Designing an antibody against a bacterial KTSC domain

The target is a bacterial protein containing a KTSC domain, and the sequence used here may be just one domain of it.

Target: MDYFSGNRLDSAVGDDGMPILRSSAIHRAEYNSGSRTLSIWFVESGGPYDYYGVPDAVYHGLINARSAGTYFNDNIRDRYRSNR

Starting antibody Fv: VH: QVQLLESGGKLVKPGGSLRLSCAASGFTFSRFDMIWIRQAPGKGLEWISYIEAQGGRTIYADSLMGRFTISRDNAKNSLYLQMNSLRTEDTAVYYCARDARDADDPDNDEDGYQHWGQGTLVTVSS VL: DIVMTQSPLSLPVTPGEPASISCRSSQSLQVPKGIIFLEWYLQKPGQSPQLLIYLGSNRFSGVPDRFSGSGSGTDFTLKISRVEAEDAGVYYCMQDLQSPRTFGGGTKVEIK

Here is the predicted structure of the unmutated complex.
């Protein structure tokens, strides 16, 4: 273990600048903190599905989850209204 | 015509348990999300629990999570509320309600709790 | 939780006169494209609640056109253009944006 590397990568982002999600079910997520709108693109059904009134902490939970799909089902799905 | 009929409300002692039922008819029960809402005597309405049409997702008001369990039996067209560790502040009329969202009609743009039962009274008292 | 605040608590009204009920939310119920996740319910004496208005301003089927909902952001109003005796009861607003759904404290409309 190299404790002396000193470099810490704060977050993983893809080539498009978006957070890398740990999920086979969710391809992409975007969050507008001003409108509190979380937009999700699902692998199978596409998107975006917009979820309204979503707190910043819930968005950060999604992008940092071990499984974004499980996090979505437990913390977002059916808890916040959506456009679809 | 859509009908919802709650039953099982009665007088119970604090710490007791009670199971409420809501019998549904006049619509395809398995297509609709269902809600429990309660009203203490002389007080306002309180949303307490939600269950998805197929029973896979449940949500509870934070203050009631752990004591109450919502469930449904789509083969019997019935919604249930299991209430444990009852307290005097749980005294209320309990309503079941049907959400507007139809699982088989995703283009339906209506909203709200369009149908309510008549309610069943739960009294928690020594 | 989103706190819903109604005023007035009690509203005596002469038949044929207008009535106006205010509802305020602790955070915006209006989302992009102007969608408003607010509902109004009426509970007549001895009855279950019934839906009047959904999505801020849409009348539910069978609701008379003397009822109208309006507002934006955090401030909402239910108006009854000419109150009738059958309109007596307690009116509740509810936010339908997020769980837990929350109701206002109610406004009792009484016919004088």
């Amino acid at each position: 273990m190299d404790y002396f590397s000193g470099n810490r990568l704060d977050s993983a982002v893809g080539d498009d600048g978006m957070p890398i999600l740990r999920s086979s079910a969710i391809h992409r997520a975007e969050y507008n903190s001003g409108s509190r709108t979380l937009s999700i693109w699902f692998v199978e059904s596409g998107g975006p599905y917009d979820y309204y009134g979503v707190p910043d902490a819930v968005y950060h939970g999604l992008i940092n989850a071990r499984s974004a799909g499980t996090y979505f089902n437990d913390n977002i799905r059916d808890r916040y209204r959506s456009n679809r | 015509q859509v009908q919802l009929l709650e039953s099982g409300g009665k007088l119970v002692k604090p710490g007791g348990s009670l199971r409420l039922s809501c019998a549904a008819s006049g619509f395809t029960f398995s297509r609709f999300d269902m809600i429990w809402i309660r009203q203490a005597p002389g007080k306002g309405l309180e949303w307490i629990s939600y269950i998805e049409a197929q029973g896979g997702r449940t949500i509870y008001a934070d203050s009631l999570m752990g004591r109450f369990t919502i469930s449904r039996d789509n083969a019997k067209n019935s919604l249930y509320l299991q209430m444990n560790s009852l307290r005097t502040e749980d005294t209320a009329v309990y309503y079941c309600a049907r959400d507007a969202r139809d699982a088989d009609d995703p283009d339906n743009d209506e909203d709200g709790y369009q149908h309510w039962g008549q309610g069943t009274l739960v009294t928690v008292s020594s | 939780d989103i706190v819903m605040t109604q005023s007035p608590l009690s509203l005596p009204v002469t038949p044929g006169e207008p009535a106006s009920i205010s509802c305020r939310s602790s955070q915006s119920l209006q989302v992009p494209k102007g969608i408003i996740f607010l509902e109004w319910y009426l509970q007549k004496p001895g009855q279950s609640p019934q839906l009047l208005i959904y999505l801020g301003s849409n009348r539910f089927s069978g609701v008379p056109d003397r009822f109208s909902g309006s507002g934006s952001g955090t401030d909402f109003t239910l108006k009854i253009s000419r109150v009738e005796a059958e309109d007596a009861g307690v009116y509740y607003c509810m936010q339908d944006l997020q769980s837990p759904r929350t109701f206002g404290g109610g406004t009792k409309v009484e016919i004088k």

The site centers on a charged target loop, R77 through R81, with helix residues N73 and D74 and a patch around Y52 nearby. Initially, the heavy chain's CDR-H2 meets the helix and the start of the loop, while the light chain covers Y52 and the loop's far end. Numbering is sequential along each chain.

All structures and binding outcomes here are computed, not measured. Each round mutates the baseline, the best design so far, and is compared with it.

1. What happens with heavy Y50L, light P32R and light S99Y? The variant is predicted to bind far more weakly. In the baseline, heavy Y50 rests against target D78, light P32 against target Y52, and light S99 makes a backbone hydrogen bond with target R79. The variant has no reliable pose, and any of the three changes could be responsible.

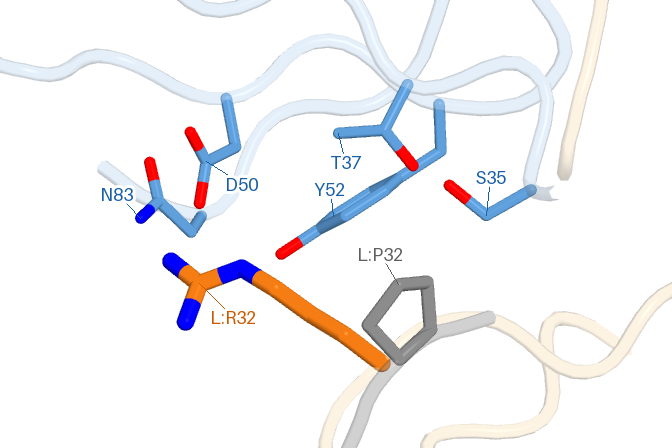
Light P32R, overlaid on the earlier pose near target S35, T37 and Y52, with the old side chain gray, the new one orange and target residues blue. Throughout, dashed lines are the polar contacts of just the one model drawn; the description keeps to bonds found in a majority of the models.

2. How do heavy R57Q, light V31S and light L97D fare? Predicted affinity is much lower, and the antibody finds no convincing placement. Glutamine cannot keep heavy R57's salt bridge to target D74. The light mutations put polar groups where valine and leucine lay against target Y52, plausibly a poor trade beside an aromatic ring.

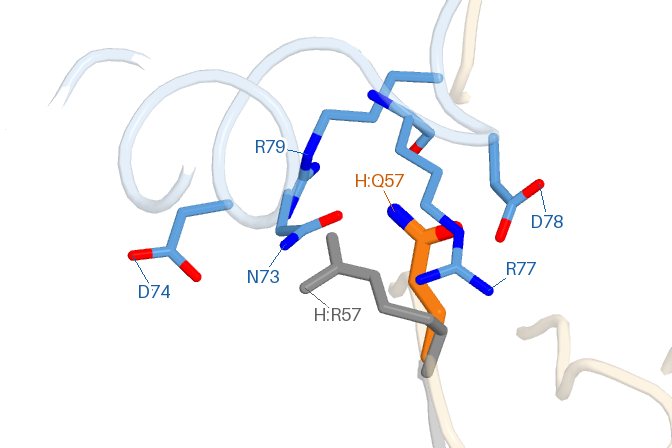
Heavy R57Q, overlaid on the earlier pose near target N73, D74 and R79.

3. What about heavy I59L with light V31P and P32R? This design is predicted to bind much worse, with no trustworthy pose. Heavy I59 normally sits against target D78 and R79, and leucine changes its branching. The light mutations shift a proline one place along CDR-L1, which may reshape the loop over target Y52.

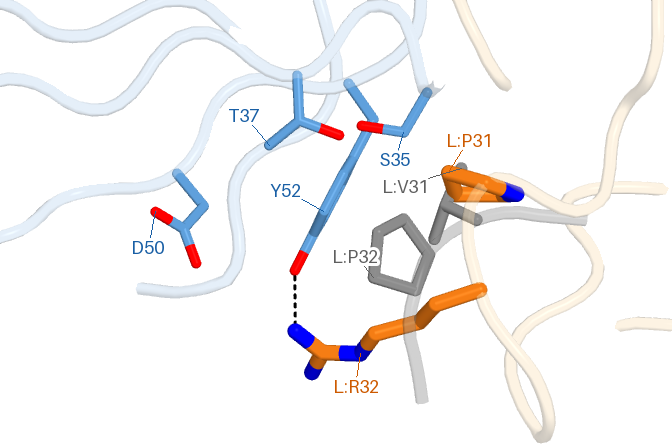
Light V31P and P32R near target S35, T37 and Y52.

4. What does light Q98R do alone? It is predicted to bind more tightly and becomes the baseline. Like the glutamine, the arginine lies against target Y80, but it also hydrogen bonds to the backbone of target G53. That extra reach probably outweighs its nearness to the positive target R36. Elsewhere, light R101 gains a hydrogen bond to the backbone of target R79, while light D96 loses its backbone hydrogen bond to target R81.

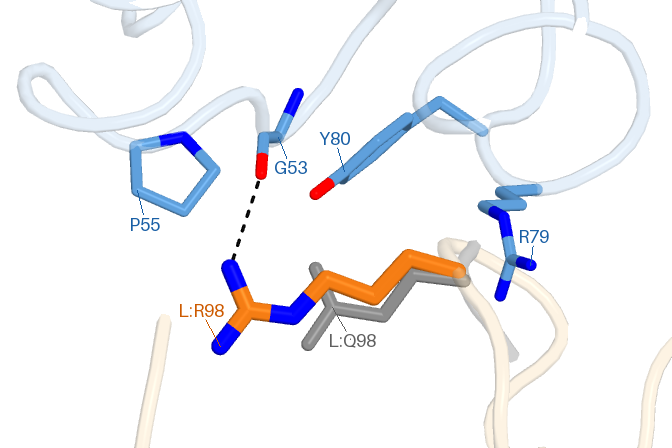
Light Q98R near target G53, P55 and Y80.

5. Where do heavy R101E, light V31L and light S99K lead? To far lower predicted affinity and an unresolved pose. Heavy R101 has no consistent target contact, so any effect of reversing its charge may be indirect. Leucine adds bulk against target Y52, and lysine puts a positive charge where light S99 meets target R79, possibly an unwelcome pairing.

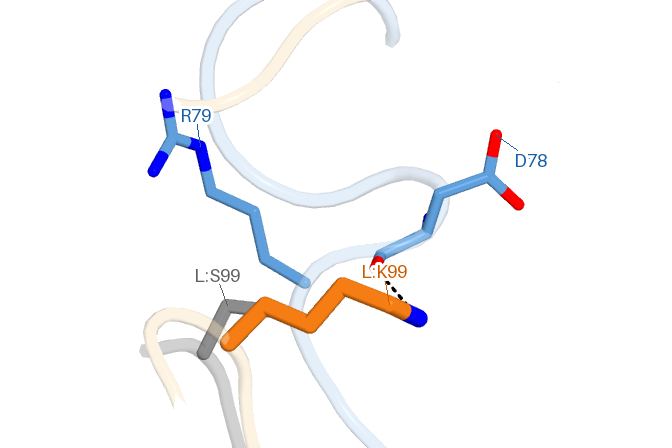
Light S99K near target D78 and R79.

6. How does the trio of heavy F32Y, R57K and D111S compare? Predicted affinity is higher, and all three are carried forward. In the preceding baseline, heavy R57 has shifted to lie along target R77 and D78, forming a salt bridge with D78. Lysine still touches D78 but hydrogen bonds to the backbone of target N73 and D74, and its positive neighbor is now target R79 instead of R77.

Heavy E52 regains a salt bridge to target R77, albeit near the negative D78. Heavy S111 replaces a salt bridge to target R81 with a hydrogen bond, and light R101 loses its bond to target R79. Heavy position 32 makes no lasting contact either way. The lysine's fit may help, but no single mutation can take the credit.

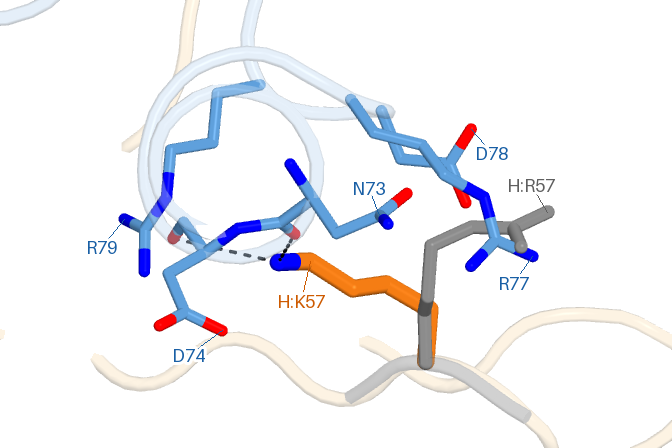
Heavy R57K near target N73, D74, R77, D78 and R79.

7. What is the effect of light P32L? The antibody is predicted to bind much more weakly, and its placement becomes uncertain. Proline nestles against target S35 and Y52. Leucine is also hydrophobic, so the likely problem is its greater bulk or the loss of the ring that constrains CDR-L1.

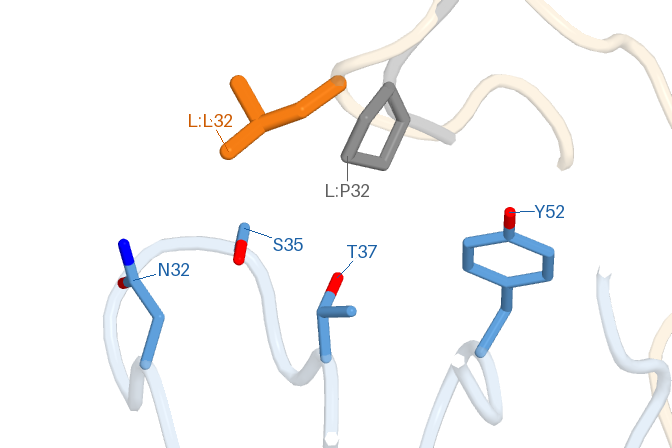
Light P32L near target S35, T37 and Y52.

8. What comes of heavy Y50F and I59F with light R98K? Predicted affinity is far lower, with no dependable pose. Heavy Y50 now hydrogen bonds to target D78, which phenylalanine's side chain cannot do. Heavy F59 brings a large ring to the contact with target D78 and R79, while the shorter light K98 may not reach target G53. Their effects cannot be separated.

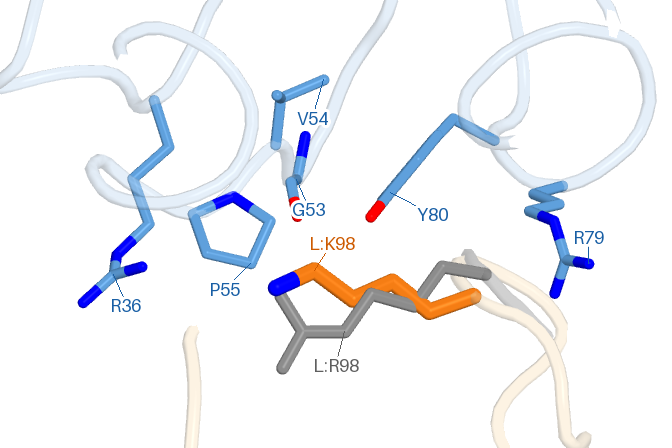
Light R98K, overlaid on the earlier pose near target R36, G53 and Y80.

9. Next, what about heavy K57I, heavy D99T and light R101K? The combination is predicted to bind far worse and settles on no clear pose. Isoleucine lacks the amino group suited to the backbone of target N73 and D74. Heavy D99 has no regular target contact, and light K101 retains the positive charge that sat near target R81.

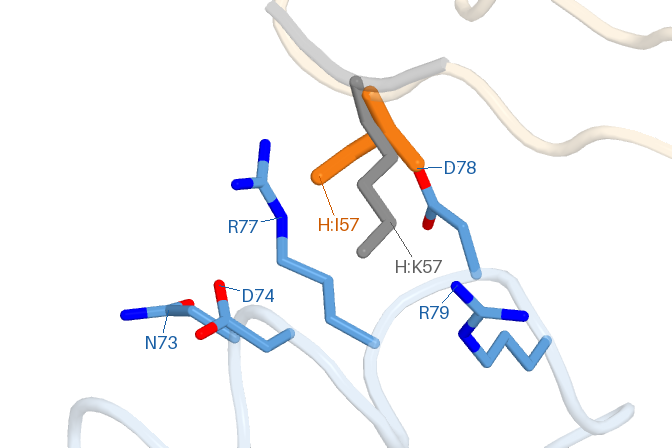
Heavy K57I, overlaid on the earlier pose near target N73, D74 and D78.

10. How do three aromatics, light Q27Y, D96W and L97Y, perform? Predicted affinity is much lower, and the modelled complex is unreliable. Light Q27 only grazes target R36, but light D96 forms a salt bridge with target R81, and light L97 fits against target Y52 and G53. Tryptophan removes that charge pairing, and the added rings may crowd CDR-L3.

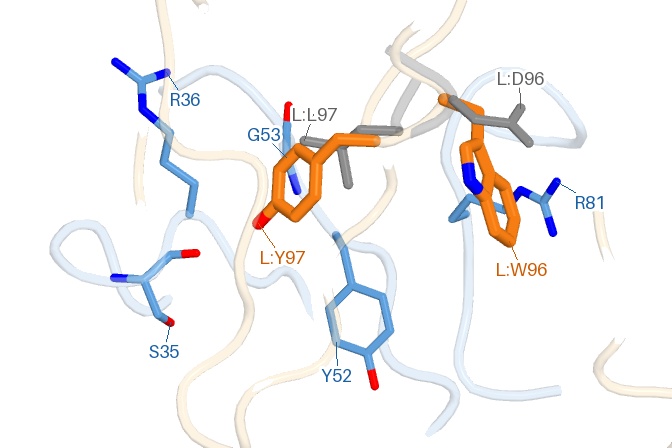
Light D96W and L97Y, overlaid on the earlier pose near target Y52, G53 and R81.

11. What follows from heavy E52I, light F37I and light S99N? The result is predicted to bind far more weakly, without a credible pose. Heavy I52 cannot form the salt bridge to target R77, and light I37 gives up the flat ring lying against target R81. Asparagine could in principle keep light S99's backbone bond to target R79, so its role is unclear.

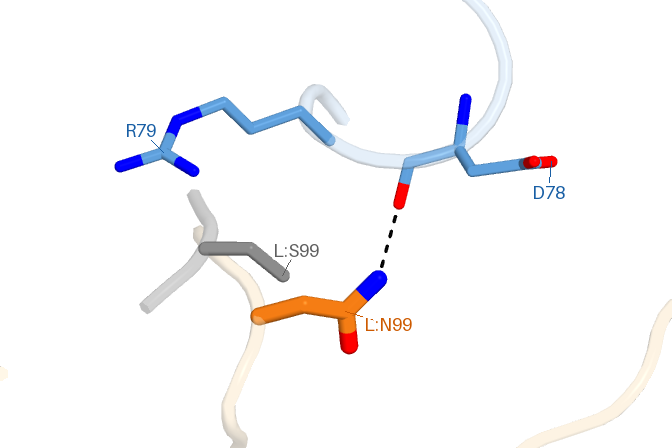
Light S99N near target D78 and R79.

12. What if light P32L comes with light L97F and S99I? Again the design is predicted to bind much worse, with its position undetermined. P32L alone is enough for that in round 7. Little can therefore be inferred about phenylalanine beside target Y52 and G53, or isoleucine beside target R79.

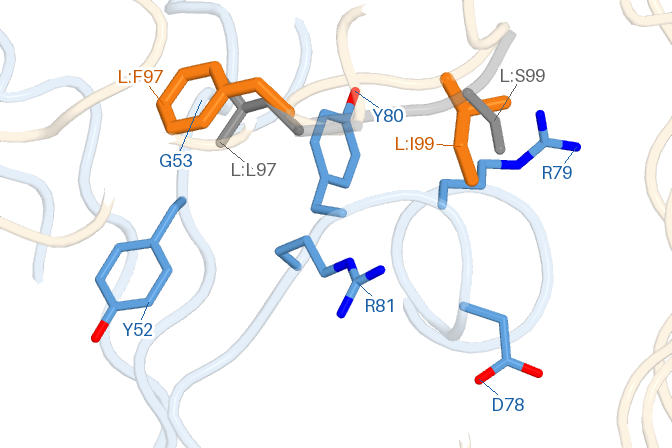
Light L97F and S99I, overlaid on the earlier pose near target Y52, G53 and R79.

13. How does the antibody respond to heavy E52N, heavy K57Y and light R98Q? Its predicted affinity is far lower, and no firm pose emerges. Each mutation removes a charged side chain from a contact: heavy E52 with target R77, heavy K57 with target N73 and D74, and light R98 with target G53. The last also reverses round 4.

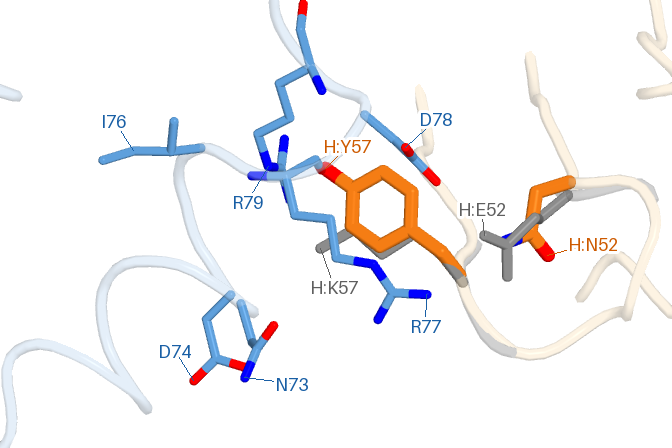
Heavy E52N and K57Y, overlaid on the earlier pose near target N73, D74 and R77.

14. What do heavy Y50W, light P32I and light D96E bring? A variant that is predicted to bind much more weakly and cannot be placed with confidence. Tryptophan lacks the hydroxyl that tyrosine offers target D78, and glutamate lengthens the acid facing target R81. Losing the proline beside target S35 and Y52 is a suspect too, given round 7.

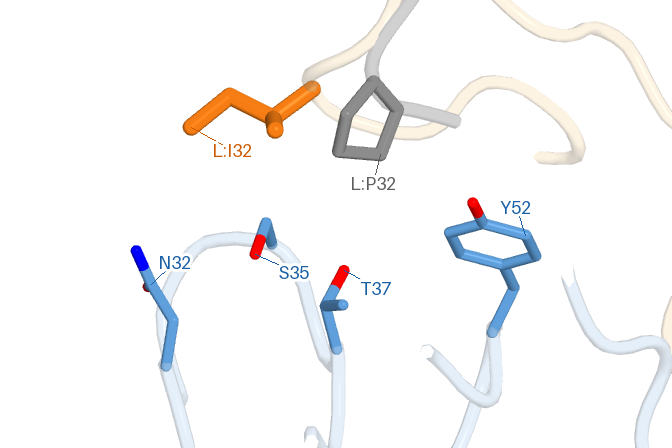
Light P32I near target S35, T37 and Y52.

15. What does light R101H change? The design is predicted to bind worse, though the drop is smaller than in the other setbacks. Arginine sits near the like-charged target R81, whereas histidine makes no persistent target contact, and light P32 loses touch with target S35. Relieving a repulsion might be expected to help, so these contacts do not readily explain the result.

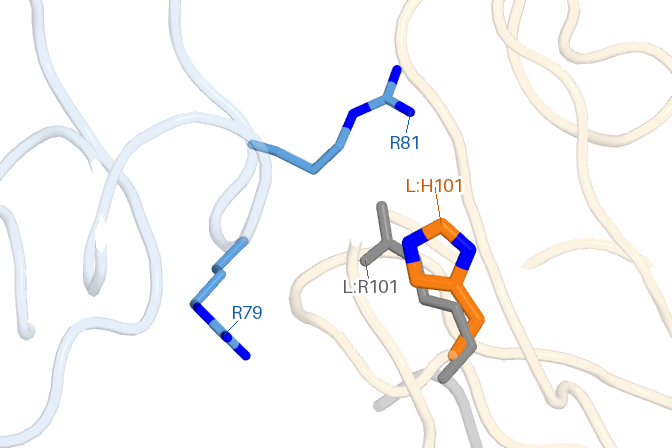
Light R101H near target R79 and R81.

16. And light R98Y on its own? Predicted affinity is much lower, with no well-defined pose. Arginine lies along target Y80 and hydrogen bonds to the backbone of target G53. Since the original glutamine also rests on Y80, this spot may suit a slender, flexible polar chain better than a rigid ring.

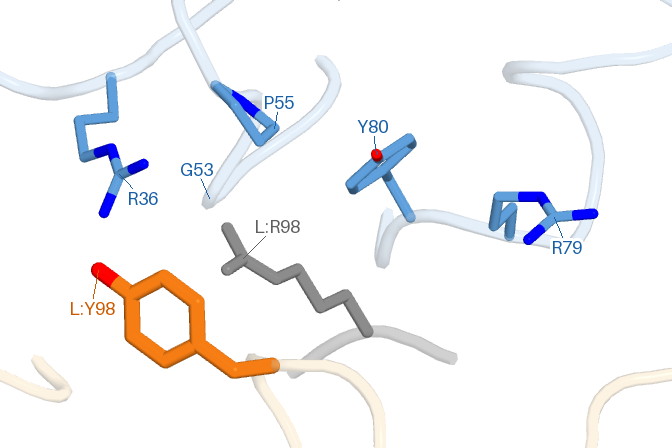
Light R98Y near target R36, G53 and Y80.

17. How do heavy E52D, heavy N108S and light S99T turn out? Together they are predicted to bind more tightly, and they join the baseline. Heavy D52 keeps the salt bridge to target R77 and remains near target D78, while heavy position 108 has no stable target contact before or after. Light T99 preserves the backbone pairing with target R79, adds a hydrogen bond to that backbone and packs against the residue. Threonine's hydroxyl and methyl plausibly suit this spot, although its contribution is not isolated.

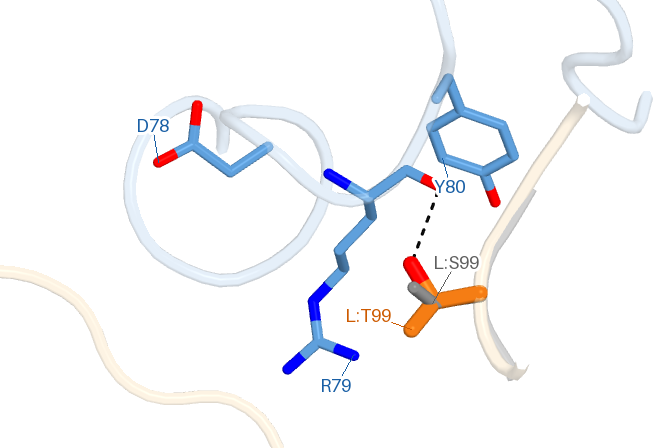
Light S99T near target D78, R79 and Y80.

18. What happens with heavy D107A, light F37Y and light D96E? This variant is predicted to bind far worse, and its pose is in doubt. Heavy D107 has no sustained target contact. Light F37 touches target Y52 and R81, and light D96 pairs with R81, so an added hydroxyl or a longer acid could disturb a close fit.

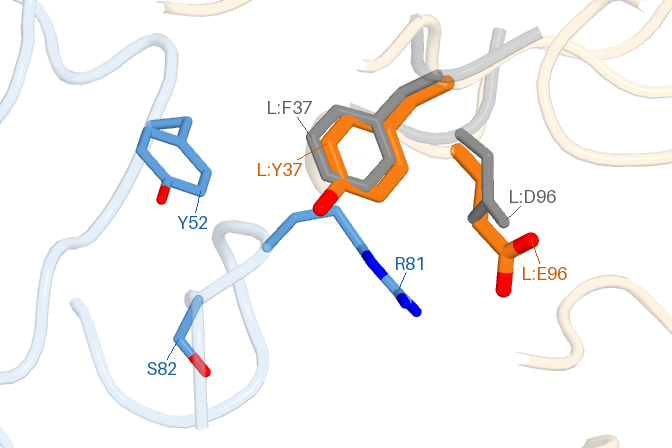
Light F37Y and D96E near target Y52 and R81.

The best design is the one from round 17, carrying heavy F32Y, E52D, R57K, N108S and D111S, plus light Q98R and S99T. It is predicted to bind far more tightly than the starting antibody, though its modelled interface is only moderately certain.

Final design: VH: QVQLLESGGKLVKPGGSLRLSCAASGFTFSRYDMIWIRQAPGKGLEWISYIDAQGGKTIYADSLMGRFTISRDNAKNSLYLQMNSLRTEDTAVYYCARDARDADDPDSDESGYQHWGQGTLVTVSS VL: DIVMTQSPLSLPVTPGEPASISCRSSQSLQVPKGIIFLEWYLQKPGQSPQLLIYLGSNRFSGVPDRFSGSGSGTDFTLKISRVEAEDAGVYYCMQDLRTPRTFGGGTKVEIK

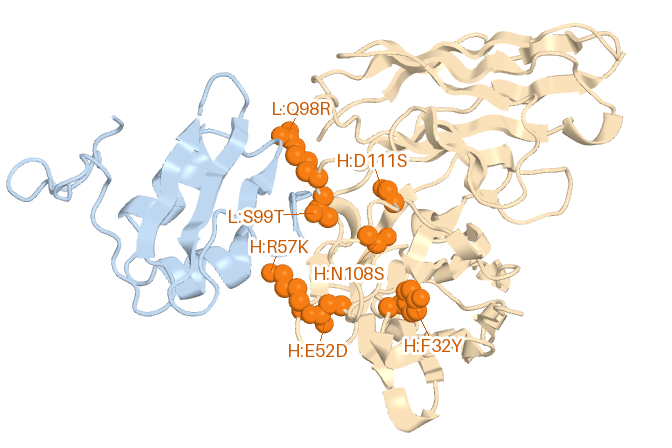
The final complex, with the target pale blue, the antibody pale orange and side chains that differ from the start shown as orange spheres.

So what does this target want? On the heavy chain, the predictions favor an acid at 52 for target R77, lysine at 57 for the backbone of target N73 and D74, and tyrosine at 50 and isoleucine at 59 against target D78. Target R81 is met by light D96, light F37 and a small hydrogen bonding side chain at heavy 111.

On the light chain, they favor nonpolar V31, P32 and L97 around target Y52, arginine at 98 for target G53 and Y80, and threonine at 99 beside target R79. Many of these preferences rest on grouped mutations and remain tentative. The clearest things to avoid come from single mutations: leucine for light P32, tyrosine for light R98 and, less severely, histidine for light R101, even though that arginine sits beside another positive charge.